Side-chain changes in a minibinder against a DUF4157 domain-containing protein

The surface covered by the binder was largely hydrophobic, formed by phenylalanine- and leucine-rich strands, their neighboring loops and a short stretch of helix. It belonged to a DUF4157 domain-containing protein from Cytophagales, which the 68-residue minibinder engaged through two helices. All structures and outcomes described here were computed, and none was measured experimentally.

Target sequence: MKFKGFLLNVSFLWVEGMAFFPFILLRHKSPDRFLLNHERIHLKQQLELGLILFYIWYLTEYLIRLARYRKHYLAYLHISFEKEAYQNQGDLDYLKTRTFWAFWKYL

Starting binder sequence: QSERMREMASVFEQMLQISHEAAAEEKEELEAEGMSEEEAEEEAEELLPYLLFNVYVNAFFLYLIFGN

Backbone model:
């Protein structure tokens, strides 16, 4: 319950935010609250799997989806971790009731 | 490139500093919850290597993604 993440400003990011447990890297200092919730969902996923295994799994899913859809954006949107985060980022209380390994339901 | 590498080094330095501060804060929190200083120090000493491991994993991934 203590891991909301440590926020760091990283100006060279090509995206608005990235989660690398225990850090959330932000392009801008004042993140949107839904962006912050999105990245905190990723921190939970990373805590459950470990940072290294999370990204091995992430890359593996990405490559499988890329082979199927042949489009980066479609592959990205179909990654289970991203589906969980996007579908729940608007619920600021989601992490209070999130179950262990919830991303599994989005495979 | 060299400006990005300097910012990346600064980010990693911040991560290291945050990790040490987080371990110190955990020790203080555990003492406030009633744990002895010796016990709190042992728990904080276990947390710090875990945080530092993650800092170096972060450094590896950021270098791989942005370092070229």
């Amino acid at each position: 319950m203590k891991f909301k993440g440590f926020l760091l400003n990283v100006s060279f990011l090509w995206v608005e935010g990235m989660a690398f447990f225990p850090f959330i890297l932000l392009r801008h200092k004042s993140p949107d609250r839904f962006l912050l919730n999105h990245e905190r969902i990723h921190l939970k996923q990373q805590l459950e799997l470990g940072l290294i295994l999370f990204y091995i799994w992430y890359l593996t899913e990405y490559l499988i989806r890329l082979a199927r859809y042949r489009k980066h954006y479609l592959a990205y949107l179909h990654i289970s971790f991203e589906k969980e985060a996007y579908q729940n980022q608007g619920d600021l209380d989601y992490l209070k009731t999130r179950t262990f390994w919830a991303f599994w339901k989005y495979l | 490139q060299s400006e990005r590498m300097r910012e990346m080094a600064s980010v990693f330095e911040q991560m290291l500093q945050i990790s040490h501060e987080a371990a110190a804060e955990e020790k203080e929190e555990l003492e406030a919850e009633g744990m002895s200083e010796e016990e709190a120090e042992e728990e904080a000493e276990e947390l710090l290597p875990y945080l530092l491991f993650n800092v170096y994993v972060n450094a590896f991934f950021l270098y791989l993604i942005f370092g070229n």

Each variant was made from, and compared with, the baseline, meaning the best design up to that point. All changes were made in the binder.

1. V11L, in helix 1, was predicted to be deleterious. The valine had rested against target V10, and the longer leucine reached target L8 as well. However, binder I18 lost its own contact with L8, and binder N58 lost its hydrogen bond to the backbone of target F20. The added bulk may have displaced interactions worth more than the one it supplied.

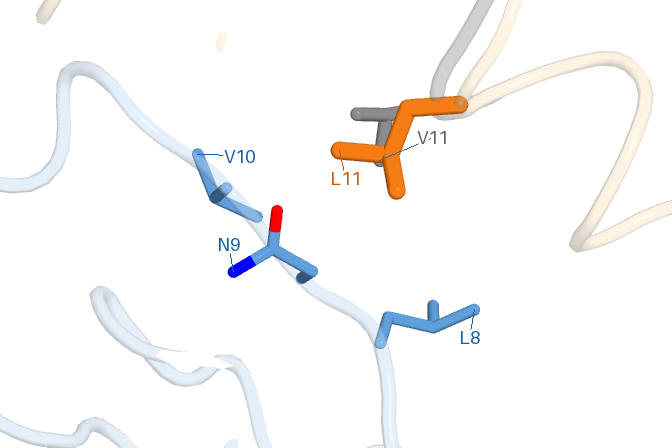
V11L is shown beside target L8, N9 and V10, with the old side chain in gray, the new one in orange and target residues in blue. Dashes in these pictures mark polar contacts in a single prediction; the description keeps to bonds found in a majority of the models.

2. The helix 2 change Y50F was computed to be neutral and was not retained. Either ring lay against target F21, and binder N54 gained a contact with the same residue. Because phenylalanine is tyrosine without the hydroxyl, that group appeared to contribute little here.

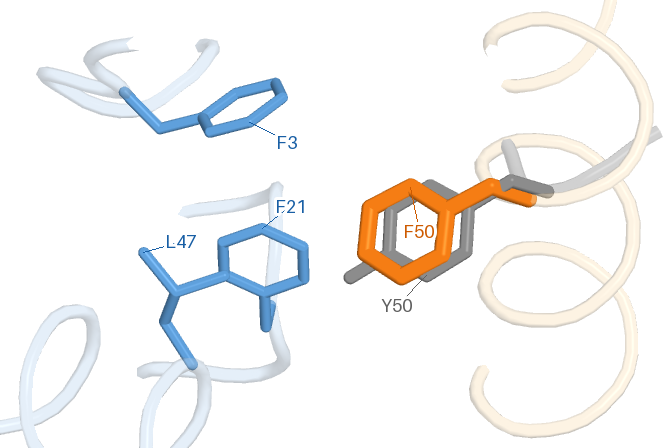
Y50F is shown with target F3, F21 and L47.

3. L62V was expected to reduce affinity. From helix 2, the leucine had made steady contact with target strand residue L25, whereas valine only grazed target F12, F20 and L25. Binder I65 also lost contact with target W14. Valine, although hydrophobic, was probably too short to fill this space.

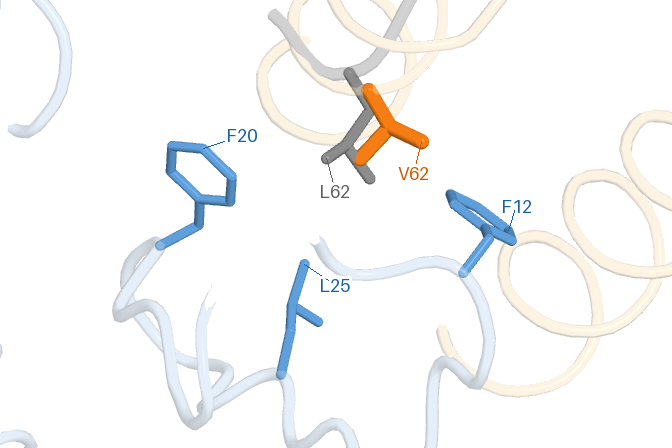
Target F12, F20 and L25 are drawn around L62V.

4. For I18K, the computed effect was unfavorable. The isoleucine, in helix 1, had sat among target strand residues F6, L8 and F23. The variant could not be placed reliably on the target, so its contacts were unknown. A plausible cause was the cost of moving a charged amine out of water and into a nonpolar cluster.

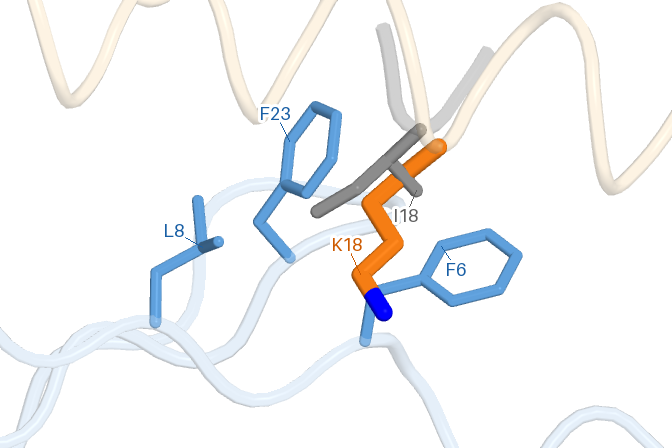
I18K is shown with target F6, L8 and F23.

5. R4M, near the start of helix 1, was predicted to be deleterious. Methionine preserved the arginine's contact with target loop residue F12, and binder N54 gained one with target F21, so the contacts did not explain the result. In general, arginine offers an aromatic ring a cation–π interaction that methionine cannot, but none was established here.

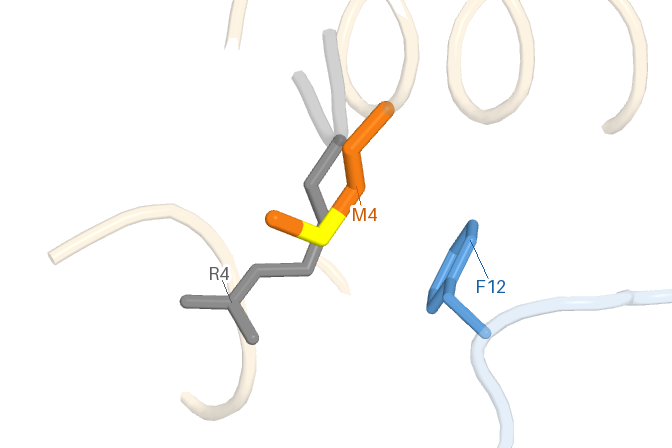
R4M is drawn next to target F12.

6. F66Y was predicted to be beneficial and became the baseline. Near the end of helix 2, the phenylalanine had lain against target loop residues F12, L13 and W14. Tyrosine kept these contacts, reached target M18 and formed a hydrogen bond to the backbone of W14, while binder N54 gained contact with target F21. Loops often leave backbone polar groups available, and the hydroxyl probably helped by pairing with one while the ring remained among nonpolar side chains.

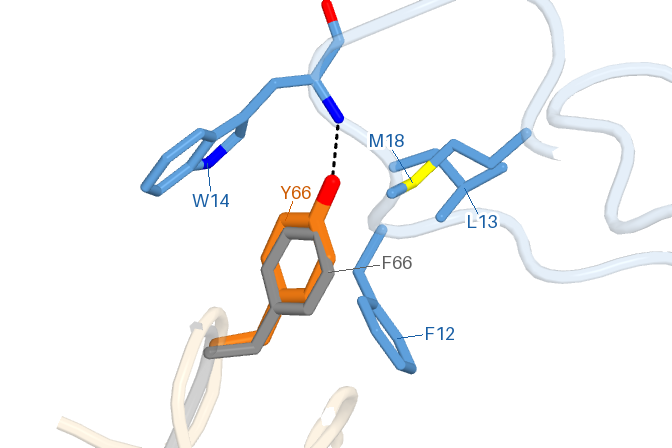
F66Y is shown with target F12, L13, W14 and M18.

7. The paired change E26Y/N58V was computed to be favorable, and both residues were carried forward. In helix 1, E26 had made no persistent contact, whereas tyrosine met target M1. In helix 2, valine stayed against target F20 but gave up the asparagine's contact with target F23 and its hydrogen bonds to the backbone of target F20 and F21. Binder N54 now bonded to the F21 backbone and touched target L51, in place of its packing against target F21 and P22. Binder L51 gained contact with target P22, and binder I18 lost target L8. The transfer of a hydrogen bond to N54 may have offset the polar losses, but neither change could be credited alone.

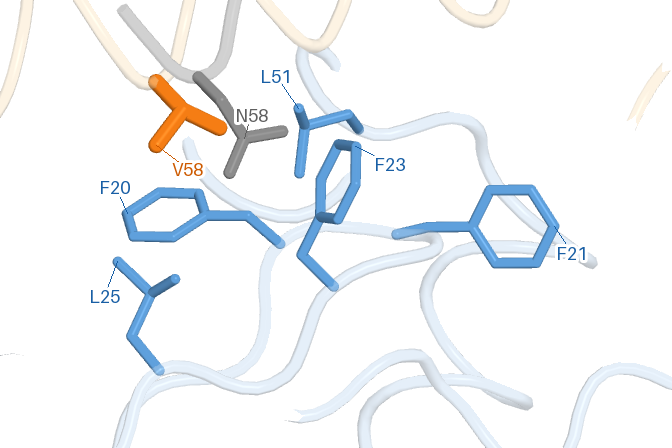
N58V is shown among target F20, F21, F23, L25 and L51.

8. N54V was expected to reduce affinity sharply. Valine kept the contact with target L51 and added target F23, but its side chain could not form the hydrogen bond to the backbone of target F21. Nearby in helix 2, binder Y50 lost target F21, and binder V57 lost target L51 and I52. These wider losses suggested that the asparagine helped hold this stretch of helix in position.

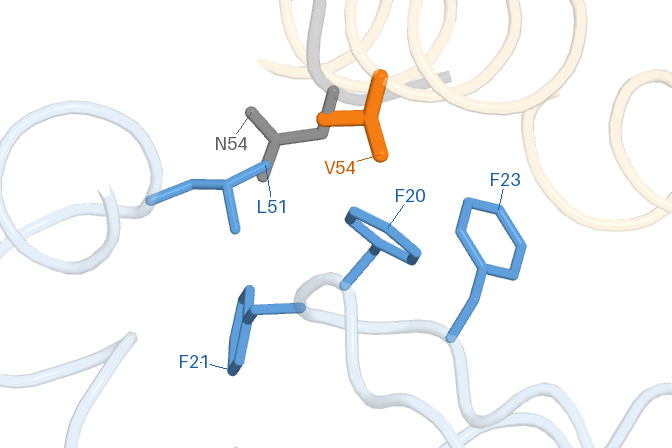
Target F20, F21, F23 and L51 are drawn around N54V.

9. V55S was expected to enhance affinity and was adopted into the baseline. Serine, like valine, contacted target F23 from helix 2, and binder I18 regained its contact with target L8. No new hydrogen bond to the target appeared. The smaller side chain may instead have allowed the binder to settle more closely against the strands.

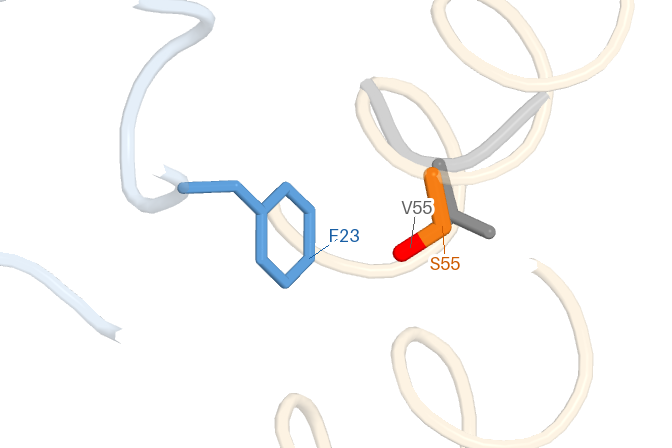
V55S is shown beside target F23.

10. E7D was computed to be unfavorable. The helix 1 glutamate had touched target S11 and F12 and formed hydrogen bonds to both the side chain and the backbone of S11. Aspartate retained only the F12 contact, and binder I65 lost target W14. Since the charge was unchanged, the likely cause was that a side chain one methylene shorter could not reach the serine.

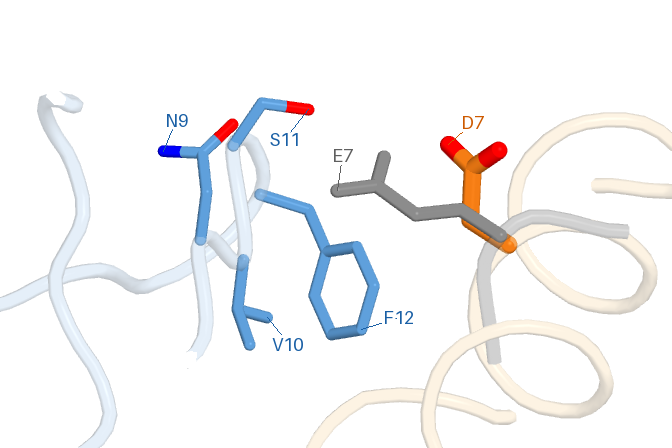
E7D is shown with target N9, V10, S11 and F12.

11. Together, I18Y/V57I were predicted to be neutral, leaving the baseline unchanged. Tyrosine at position 18 kept target F6 and L8 but lost target F23. Isoleucine at position 57 met the same target helix residues as valine, L51 and I52. Both sites seemed to accept a larger, mostly nonpolar side chain, although this variant alone could not exclude opposing effects.

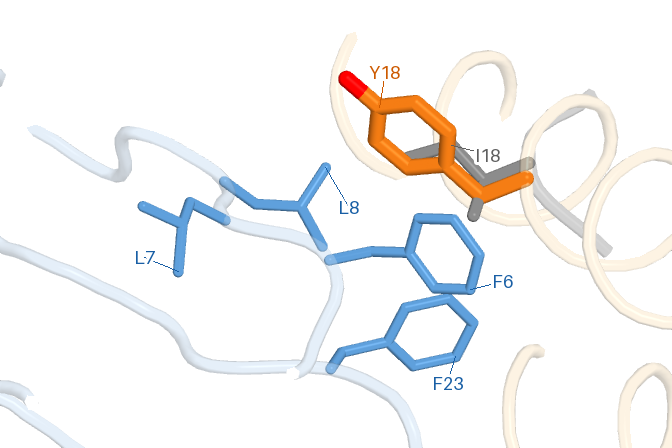
I18Y is drawn with target F6, L7, L8 and F23.

12. A strongly deleterious effect was predicted for I18V/S55W. In the baseline, both positions had touched target F23, and I18 had also met target F6 and L8. No dependable binding arrangement emerged for the variant. Tryptophan may have crowded a site where serine had been preferred to valine, and shortening residue 18 may have weakened its packing, but the two effects were not separated.

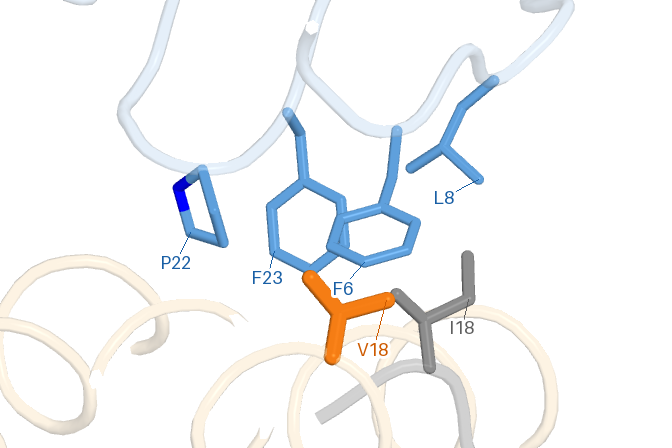
I18V is shown with target F6, L8, P22 and F23.

13. R4I/N54F was computed to be highly unfavorable. The arginine had lain against target F12, while the asparagine had touched target L51 and bonded to the backbone of target F21. The variant's placement was too uncertain to assign new contacts. Phenylalanine, like valine in variant 8, could not supply that hydrogen bond. However, replacing R4 had also been unfavorable in variant 5, so either change or both may have been responsible.

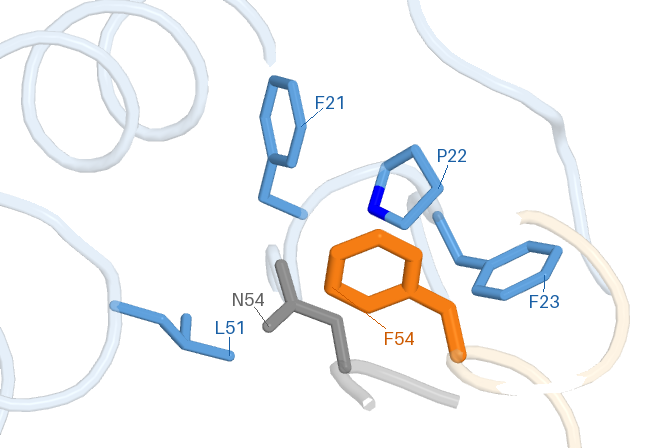
Target F21, P22, F23 and L51 are drawn around N54F.

14. On its own, I18Y was expected to leave affinity about the same, and it was not kept. As in variant 11, tyrosine contacted target F6 and L8 but not F23, and its broad ring perhaps compensated for the missing contact. The similar outcomes of the two variants implied that V57I had also been close to neutral.

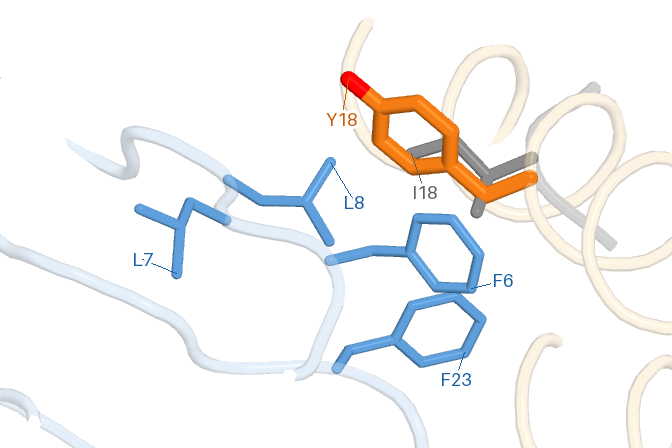
The single change I18Y is shown beside target F6, L7, L8 and F23.

15. The prediction for L47F/F53A, both in helix 2, was neutral, and the baseline stood. Binder residue 47 exchanged its contact with target M1 for one with target F21, while alanine at position 53 lost the phenylalanine's contact with target I52. Either these interactions mattered little, or a gain at one position balanced a loss at the other.

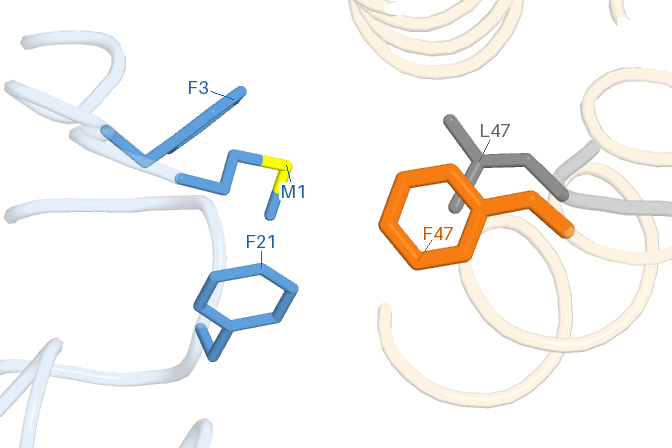
Binder change L47F is shown with target M1, F3 and F21.

16. Q14F/M15L was expected to reduce affinity greatly. In helix 1, both original residues had rested on target L8, and the methionine had also reached target F23. The variant yielded no trustworthy model of the complex. A rigid ring and a branched side chain may have fitted the strands less well than the flexible residues they replaced, but neither change was examined alone.

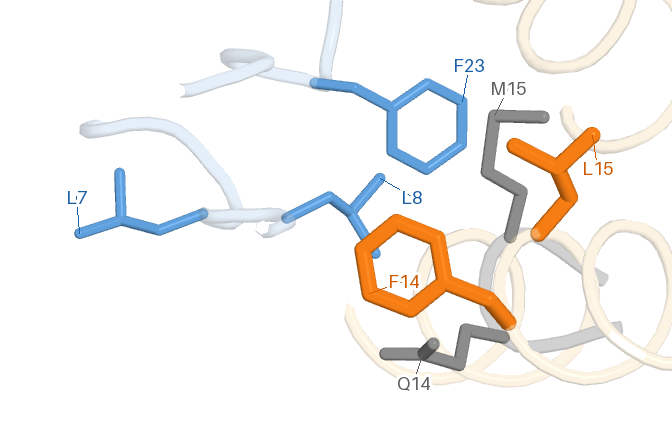
Q14F/M15L is shown with target L7, L8 and F23, with the variant laid onto the earlier design's pose.

The best design overall was variant 9, which carried E26Y/V55S/N58V/F66Y. It was computed to be far more favorable than the starting design, and its interface was predicted with confidence.

Final binder sequence: QSERMREMASVFEQMLQISHEAAAEYKEELEAEGMSEEEAEEEAEELLPYLLFNSYVVAFFLYLIYGN

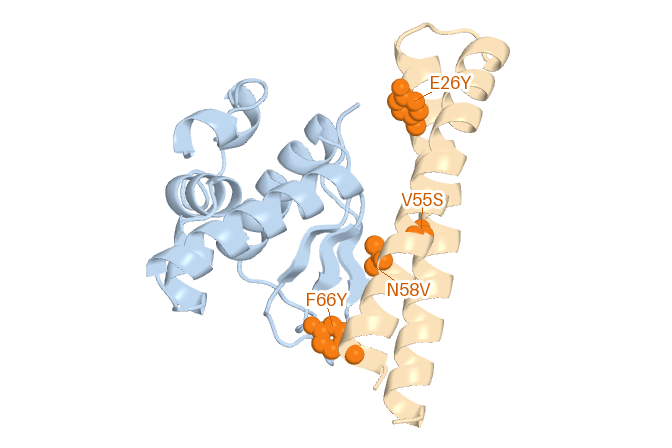
The whole final complex is shown with the target in pale blue, the binder in pale orange and the side chains that differ from the start as orange spheres.

Taken together, the predictions favored broad nonpolar coverage of this target, anchored by well-placed hydrogen bonds to its loops. The polar anchors were a glutamate at binder position 7, long enough to reach target S11; an asparagine at 54, bonded to the backbone of target F21; and a tyrosine at 66, which combined ring contacts with a bond to the backbone of target W14. Around them, side-chain size appeared to matter. Valine was preferred to leucine at binder position 11 against target V10, leucine to valine at 62 against target L25, and serine to valine at 55 against target F23. Arginine was preferred to methionine at position 4 beside target F12, and binder Y26 and V58 were favored as a pair. Position 18 accepted isoleucine or tyrosine over target F6 and L8, and position 50 accepted tyrosine or phenylalanine against target F21.

The predictions argued against placing lysine at binder position 18, shortening the side chains at 7 or 62, and introducing I18V/S55W, R4I/N54F or Q14F/M15L. Among single changes, they weighed most heavily against trading the hydrogen-bonding asparagine at 54 for nonpolar valine, even on so hydrophobic a surface.